A methionine at the very start of the target chain marked one edge of the binding site on this bacterial DUF4160 domain-containing protein. Nearby lay strands bearing arginine and lysine, several loops and a stretch of helix. The binder was an antibody Fv.

Target sequence: MPTLRIDGYKFRFYSSDQLEPQHVHVLRDKNVAKIWLRPVSVQYNRGYRSEELNAILRLTRENQAVLLEAWYGYFSK

Starting Fv: VH: EVQLVESGGGVVQPGGSLRLSCVASGFTFSSSAMNWVRQAPGKGLEWVAFVGPDGSLKYYAESVRGRFTISRDDSKNTVFLQMDSLRPEDTAIYYCAKEDGDEYLGFSNEVLDHWGQGTLVTVSS VL: QSALTQPASVSGSPGQSITISCTGTTSEVRSLDYLSWYQQHPGKAPKAIIFDASKRPSGISNRFSGSKFGNTASLTISGLQAEDEADYYCAADAGSQPYLFGGGTKVTVL

In silico complex, binder last:
Amino acid sequence: MPTLRIDGYKFRFYSSDQLEPQHVHVLRDKNVAKIWLRPVSVQYNRGYRSEELNAILRLTRENQAVLLEAWYGYFSK
Amino acid sequence: EVQLVESGGGVVQPGGSLRLSCVASGFTFSSSAMNWVRQAPGKGLEWVAFVGPDGSLKYYAESVRGRFTISRDDSKNTVFLQMDSLRPEDTAIYYCAKEDGDEYLGFSNEVLDHWGQGTLVTVSS
Amino acid sequence: QSALTQPASVSGSPGQSITISCTGTTSEVRSLDYLSWYQQHPGKAPKAIIFDASKRPSGISNRFSGSKFGNTASLTISGLQAEDEADYYCAADAGSQPYLFGGGTKVTVL
């Protein structure tokens, strides 16, 4: 399971995510956001302030293709 | 070949300071998170500090927070640990360790895949 | 205290299989999906032997295998050999502690 580290954020998947639509967990410190990938939008946010969440959405959009490729490589077959 | 070479260990009194260095080679330094991990004599491994690939994210063990500072200088392929207000319980071998990173795609495996030989820090009167 | 609990020691005879547990029963450990295992021989630096709970780095024998079930990760060493006598540590992400180590397990080969 690859982890993407950008701007101090960790973008990762969990094995329990298998039956959900494509998404990524974005982690920093004790904060977590769950971000849908098709289209990119916030499912939930625990601890991030609005400006940080907007930065997370921008980073997720910029990296959407590689995140989707990682999702399909991990969960798909 | 990946190499990590620590230096700067020694004997200091309680309340003293030391600066550890770890010179890296054989990989793209700027793509990897770097860590310090210590081991007191006869004890287990204790993670000490983390610095992210771009230097923007730093974490510290609670036992060293406010006393130790991790930093990196990518132009010298070096990570540092500034240790201030040293205590006898800081006595340990300090290892430099790198996180496994994929410089091409920006992905990493969350594992410390290479470690240095360690440098000994002894804090005693 | 570590949020990752390991037995202090495990022993076995040459050729046997042994298993070392690593239990993360606290809310401080986020997931065992990213758990790693390290081997340390006396006087040497640690060496990574498992990542992502079950994957081996290049050059690590397939005698080492990792698994997880519930809140427990396990390292299994099959075909136990004298050179497997070492200390073994698990590590996991605990948020602001990216590499929270377990207390370590001493493996003795009888």

All structures and binding effects described here were computed, and none was measured. Binder residues are marked HC (heavy chain) or LC (light chain) and numbered sequentially along each chain; unmarked residues belong to the target. Each variant was made from, and compared with, the current lead, initially the starting Fv.

## HC Ser108 and Glu110

The first variant combined HC Ser108 to Gln and HC Glu110 to Asn, both in CDR-H3. The serine shared a backbone hydrogen bond with Thr3, while the glutamate hydrogen-bonded to Thr3 and formed salt bridges with Lys10 and Arg12. Together the substitutions were predicted to weaken binding. The backbone bond survived, but the asparagine offered only a hydrogen bond to Arg12. Lost charge pairing was a plausible cause, although neither change was tested alone.

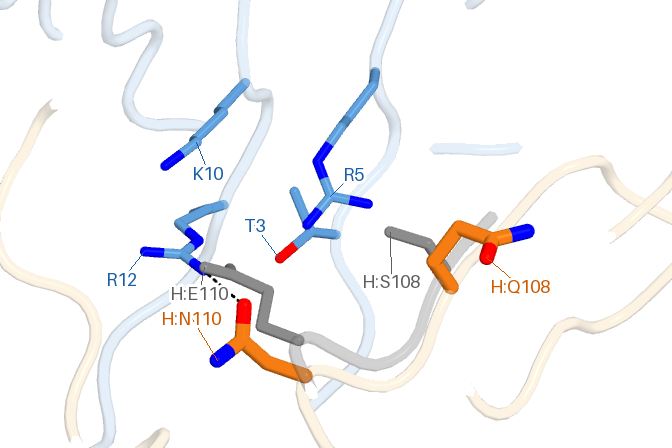
HC Ser108 to Gln and HC Glu110 to Asn near Thr3, Lys10 and Arg12, with old side chains gray, new ones orange and target residues blue. These views use one predicted model apiece and draw its polar contacts as dashes; the text goes by what most predictions agree on, which may be fewer bonds.

## HC Phe107

HC Phe107 to Thr replaced a CDR-H3 ring that lay against Pro2, Thr3, Leu4, Val66 and Ala70. The change was predicted to be advantageous, and the variant became the current lead. Threonine still touched Pro2 and Thr3, and HC Leu105 now packed against Val66 and Glu69, perhaps using room the ring had vacated. In CDR-H2, some contacts lapsed, along with a like-charge approach between HC Asp54 and Asp7.

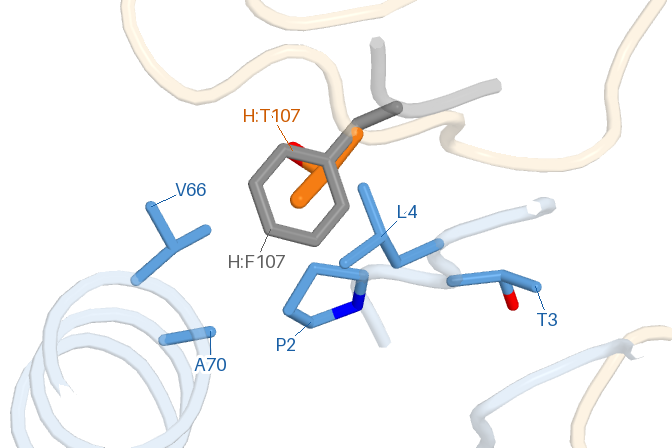
HC Phe107 to Thr beside Pro2, Thr3, Leu4, Val66 and Ala70.

## HC Glu99

HC Glu99 to Asp shortened the CDR-H3 side chain that formed a salt bridge with Arg5. This was predicted to destabilize the complex severely. Aspartate made no lasting target contact, which suggested that the same charge, held one methylene closer to the backbone, could not reach the arginine.

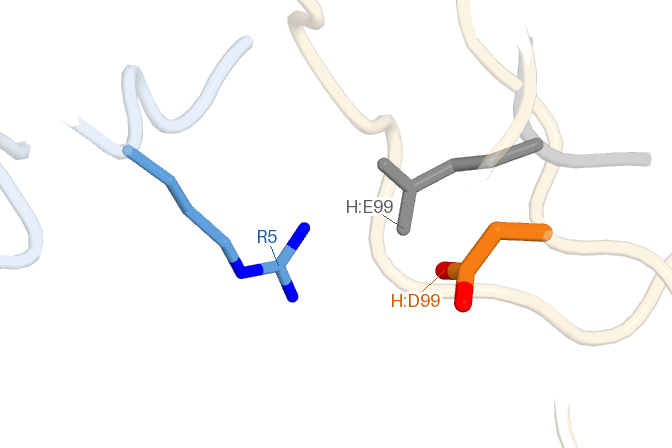
HC Glu99 to Asp near Arg5.

## HC Thr107

HC Thr107 to Ile exchanged the threonine resting on Pro2 and Thr3 for a larger, nonpolar residue. It was predicted to weaken binding. Isoleucine touched only Pro2, and HC Leu105 lost its packing on Val66 and Glu69, though some CDR-H2 contacts returned. Like phenylalanine, isoleucine may have kept the leucine from settling against the helix.

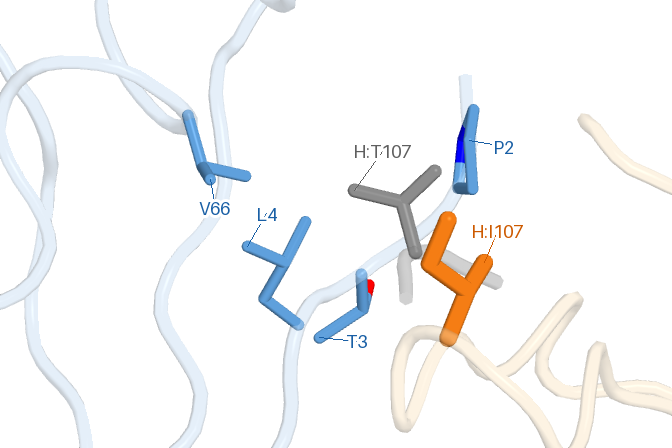
HC Thr107 to Ile beside Pro2, Thr3, Leu4 and Val66.

## HC Asn109 and LC Asp93

HC Asn109 to Thr was paired with LC Asp93 to Ala. The asparagine only grazed Met1, whereas the CDR-L3 aspartate formed salt bridges with Lys10 and Arg12. The pair was predicted to be highly damaging, and no reliable binding geometry emerged. Removing an acid from this basic patch was probably costly, but the heavy-chain change could also have contributed.

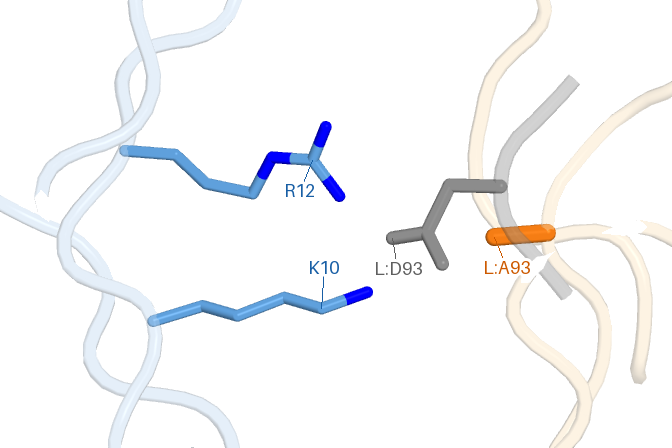
LC Asp93 to Ala near Lys10 and Arg12.

## A charge at LC Gly95

LC Gly95 to Lys added a long, positive side chain at a CDR-L3 position with no persistent target contact. Binding was predicted to weaken sharply, and the Fv could not be placed with confidence. Repulsion from the target's basic residues was one possible explanation.

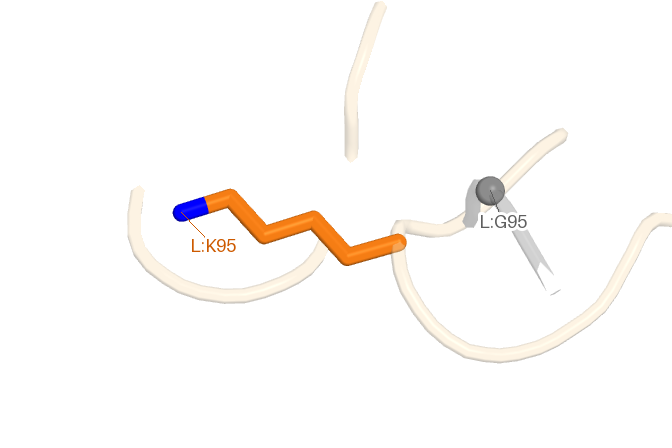
LC Gly95 to Lys, with the variant overlaid on the earlier design's pose.

## A branched residue at LC Gly95

LC Gly95 to Ile gave the same noncontacting position a hydrocarbon side chain. This was predicted to stabilize the complex, and the variant became the current lead. Isoleucine packed against Asp29 and Lys30, presumably on their aliphatic portions. The position evidently had room for a side chain, and lysine may have brought an unwelcome charge close to Lys30.

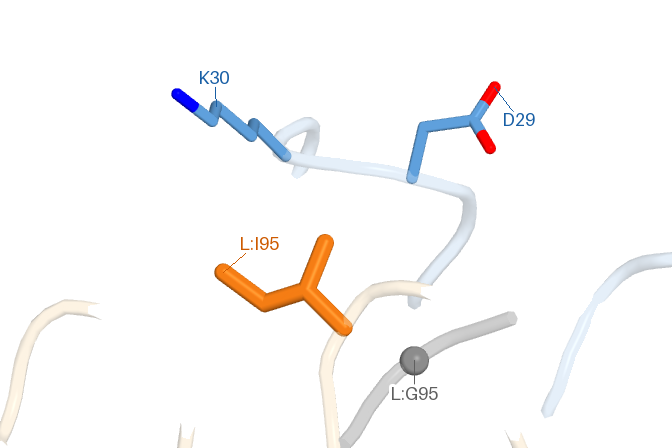
LC Gly95 to Ile beside Asp29 and Lys30.

## HC Leu105

HC Leu105 to Val trimmed the CDR-H3 residue that now lay against Val66, Glu69 and Ala70. The substitution was predicted to be damaging. Valine merely brushed Leu4 and Val66, apparently too short to cover the helical surface.

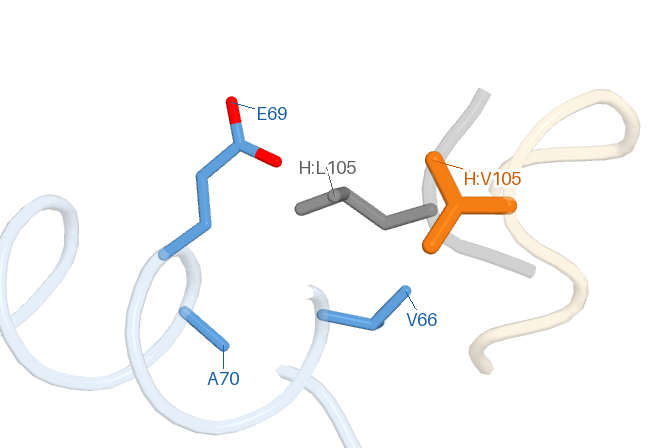
HC Leu105 to Val near Val66, Glu69 and Ala70.

## LC Asp52 and Lys55

LC Asp52 to Met and LC Lys55 to Gln altered CDR-L2, where the aspartate hydrogen-bonded to the Met1 backbone and the lysine to Tyr74. The combination was predicted to destabilize the complex greatly. The new methionine packed on Met1 and Pro2, but the glutamine found no regular partner. Added packing, even with a new bond from LC Tyr34 to Met1, seemingly could not replace the original polar contacts. Each substitution's share remained unknown.

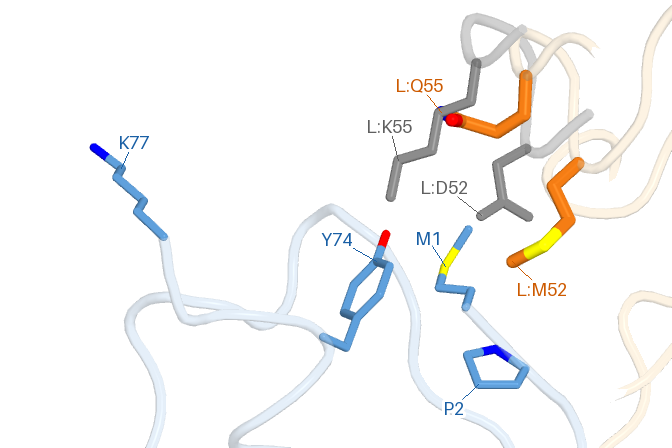
LC Asp52 to Met and LC Lys55 to Gln near Met1, Pro2 and Tyr74.

## HC Ser108 and LC Arg30

HC Ser108 to Glu accompanied LC Arg30 to Lys. The serine bonded to Thr3 through its backbone; the CDR-L1 arginine lay on Leu27 and hydrogen-bonded to the Asp29 backbone. This variant was predicted to weaken binding greatly and yielded no dependable pose. Lysine may have been a poor substitute for the flat guanidinium group, or glutamate may have disturbed CDR-H3.

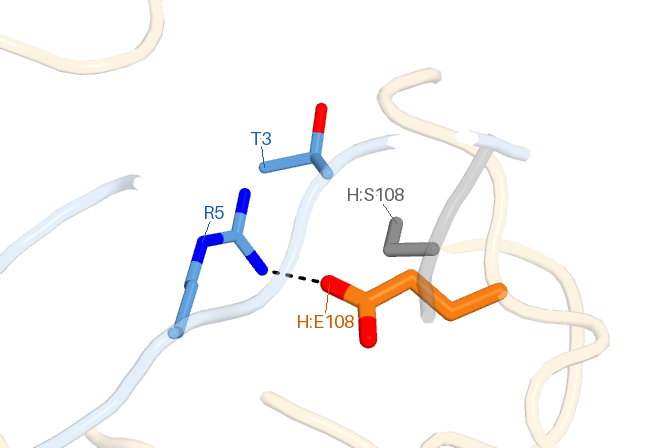
HC Ser108 to Glu near Thr3 and Arg5.

## HC Asn109

HC Asn109 to Ser changed a CDR-H3 residue in only glancing contact with Met1 and Pro2. It was predicted to be severely damaging, leaving the binding geometry uncertain. Such light contacts did not explain the result; the asparagine may have supported the loop's shape. This also cautioned against blaming LC Asp93 to Ala alone for the earlier paired outcome.

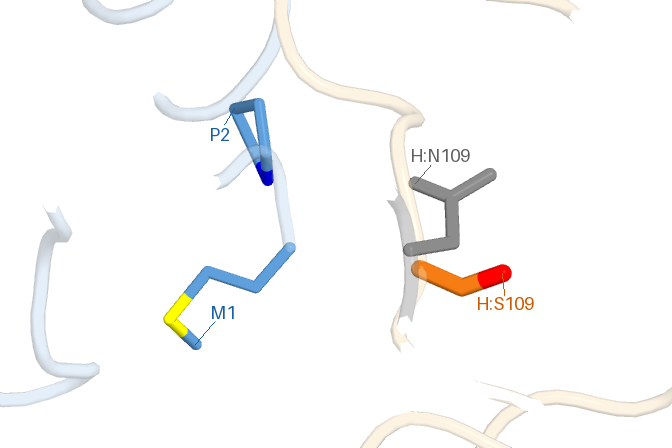
HC Asn109 to Ser near Met1 and Pro2, overlaid on the earlier design's pose.

## The backbone at HC Ser108

HC Ser108 to Pro placed a ring at the position whose backbone hydrogen-bonded to Thr3. The complex was predicted to be strongly destabilized, and no credible pose was found. Proline lacks an amide hydrogen and restricts backbone angles, either of which could have disrupted a pairing that glutamine had preserved.

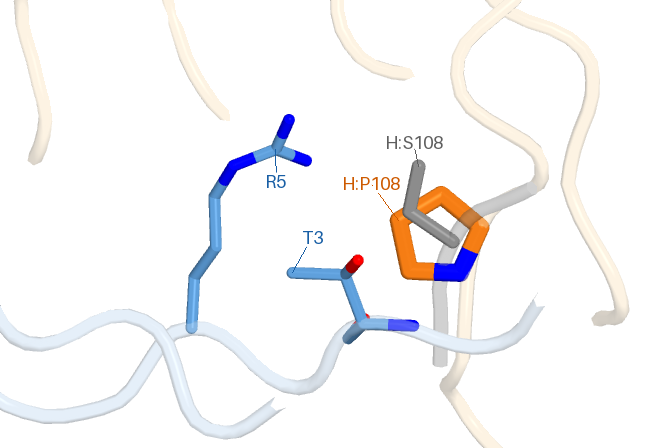
HC Ser108 to Pro near Thr3 and Arg5.

## HC Gly106

HC Gly106 to Leu enlarged a CDR-H3 residue that skimmed Thr3 and Leu4. The change was predicted to be tolerated, with binding about the same, and was not carried forward. Leucine made only faint contact with Leu4, so its bulk probably buried little target surface.

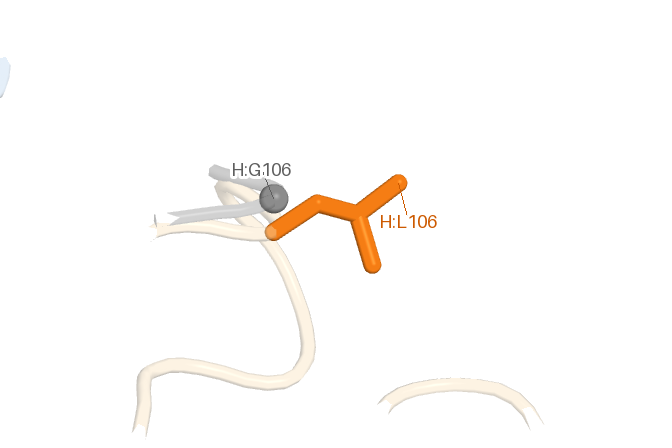
Close-up of HC Gly106 to Leu.

## HC Leu105 and LC Arg30

HC Leu105 to Phe was combined with LC Arg30 to Thr. The leucine covered Val66, Glu69 and Ala70, and the arginine engaged Leu27 and the Asp29 backbone. The pair was predicted to weaken binding drastically, with no trustworthy placement of the Fv. The ring may have crowded the helix, or threonine may have fallen short of the arginine's partners.

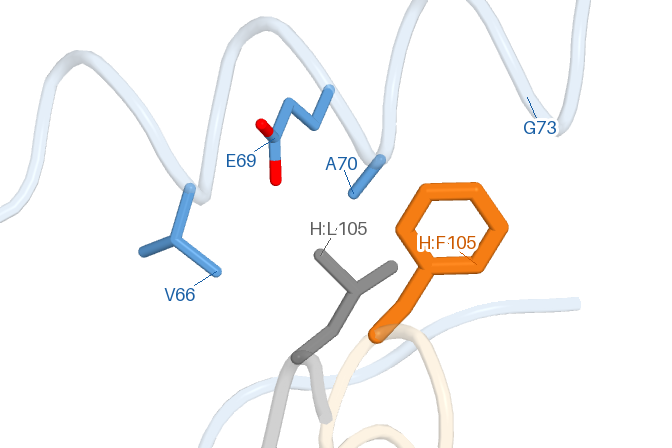
HC Leu105 to Phe near Val66, Glu69 and Ala70.

## The charge at HC Glu99

HC Glu99 to Ala removed the carboxylate paired with Arg5. This was predicted to be very damaging, and the pose became unreliable. Taken with the aspartate variant, it implied that this position needed both negative charge and reach.

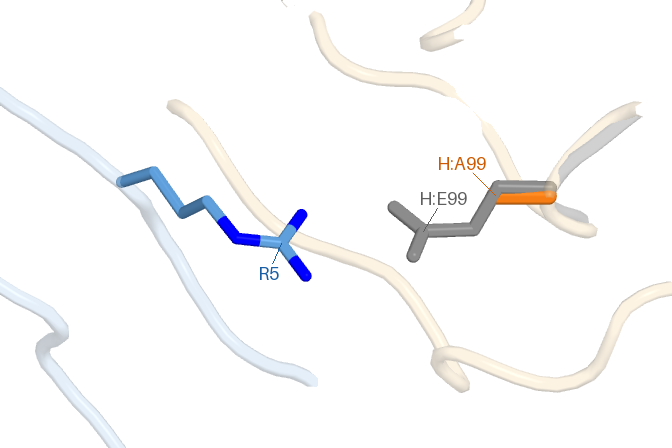
HC Glu99 to Ala near Arg5, overlaid on the earlier design's pose.

## HC Glu110

HC Glu110 to Asp shortened the acid that engaged Thr3, Lys10 and Arg12. The substitution was predicted to destabilize the complex markedly. Aspartate formed salt bridges with Arg5 and Arg12 but lost Thr3 and Lys10, and LC Tyr34 also lost a hydrogen bond to Thr3. Glutamate's length appeared necessary to span this network, which the similarly short asparagine had also failed to do.

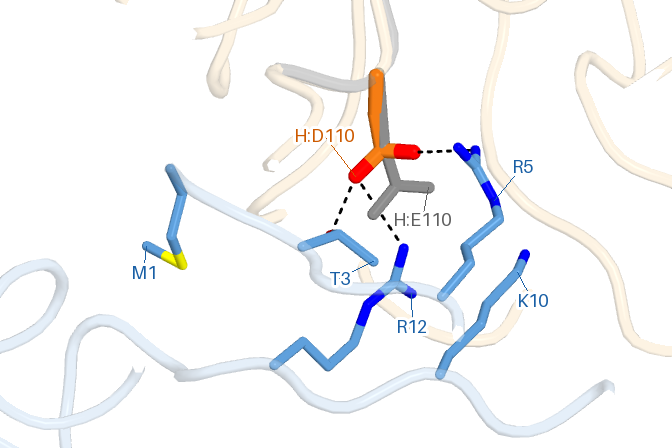
HC Glu110 to Asp among Thr3, Arg5, Lys10 and Arg12.

## LC Asp33 and Tyr99

LC Asp33 to Glu was made together with LC Tyr99 to Trp. The CDR-L1 aspartate packed on Met1 and Tyr14 and hydrogen-bonded to the side chain and backbone of Ser15; the CDR-L3 tyrosine had no sustained target contact. The pair was predicted to strengthen binding, and both were retained. Glutamate kept the same partners, tryptophan gained none, and LC Tyr34 lost its bond to Thr3. The contacts therefore did not explain the gain, and neither substitution could be credited alone.

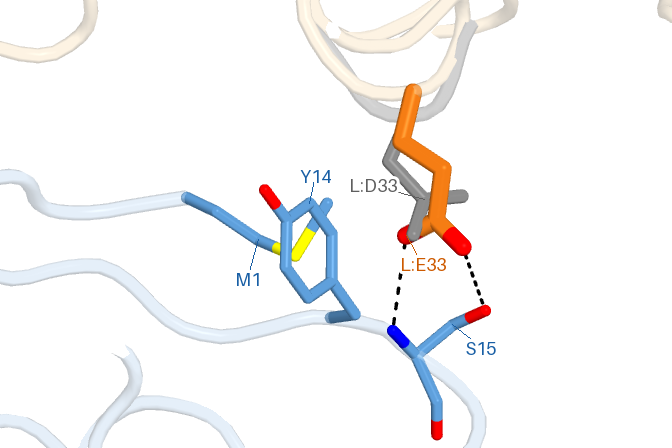
LC Asp33 to Glu beside Met1, Tyr14 and Ser15.

## Recognition of this site

The best design carried HC Phe107 to Thr, LC Gly95 to Ile, LC Asp33 to Glu and LC Tyr99 to Trp. It was predicted to bind far more strongly than the starting Fv, although its modelled interface was only moderately confident.

Final Fv: VH: EVQLVESGGGVVQPGGSLRLSCVASGFTFSSSAMNWVRQAPGKGLEWVAFVGPDGSLKYYAESVRGRFTISRDDSKNTVFLQMDSLRPEDTAIYYCAKEDGDEYLGTSNEVLDHWGQGTLVTVSS VL: QSALTQPASVSGSPGQSITISCTGTTSEVRSLEYLSWYQQHPGKAPKAIIFDASKRPSGISNRFSGSKFGNTASLTISGLQAEDEADYYCAADAISQPWLFGGGTKVTVL

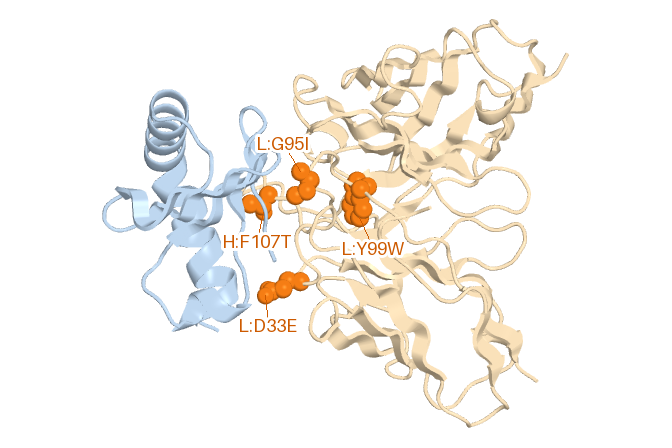
The final complex, with the target pale blue, the binder pale orange and side chains that differ from the start as orange spheres.

The predictions favored acids long enough to reach Arg5, Lys10 and Arg12, specifically glutamates at HC 99 and HC 110. They favored leucine at HC 105 against the helix, a small threonine at HC 107, and isoleucine at LC 95 against Asp29 and Lys30. HC 108 appeared to need a backbone able to pair with Thr3, and HC Asn109 was best left in place.

Evidence from paired substitutions, and so less certain, supported keeping LC Arg30, LC Asp52, LC Lys55 and LC Asp93, and adopting LC Glu33 with LC Trp99. The predictions argued against shortening or neutralizing the heavy-chain glutamates, and against bulk at HC 107, proline at HC 108 and lysine at LC 95.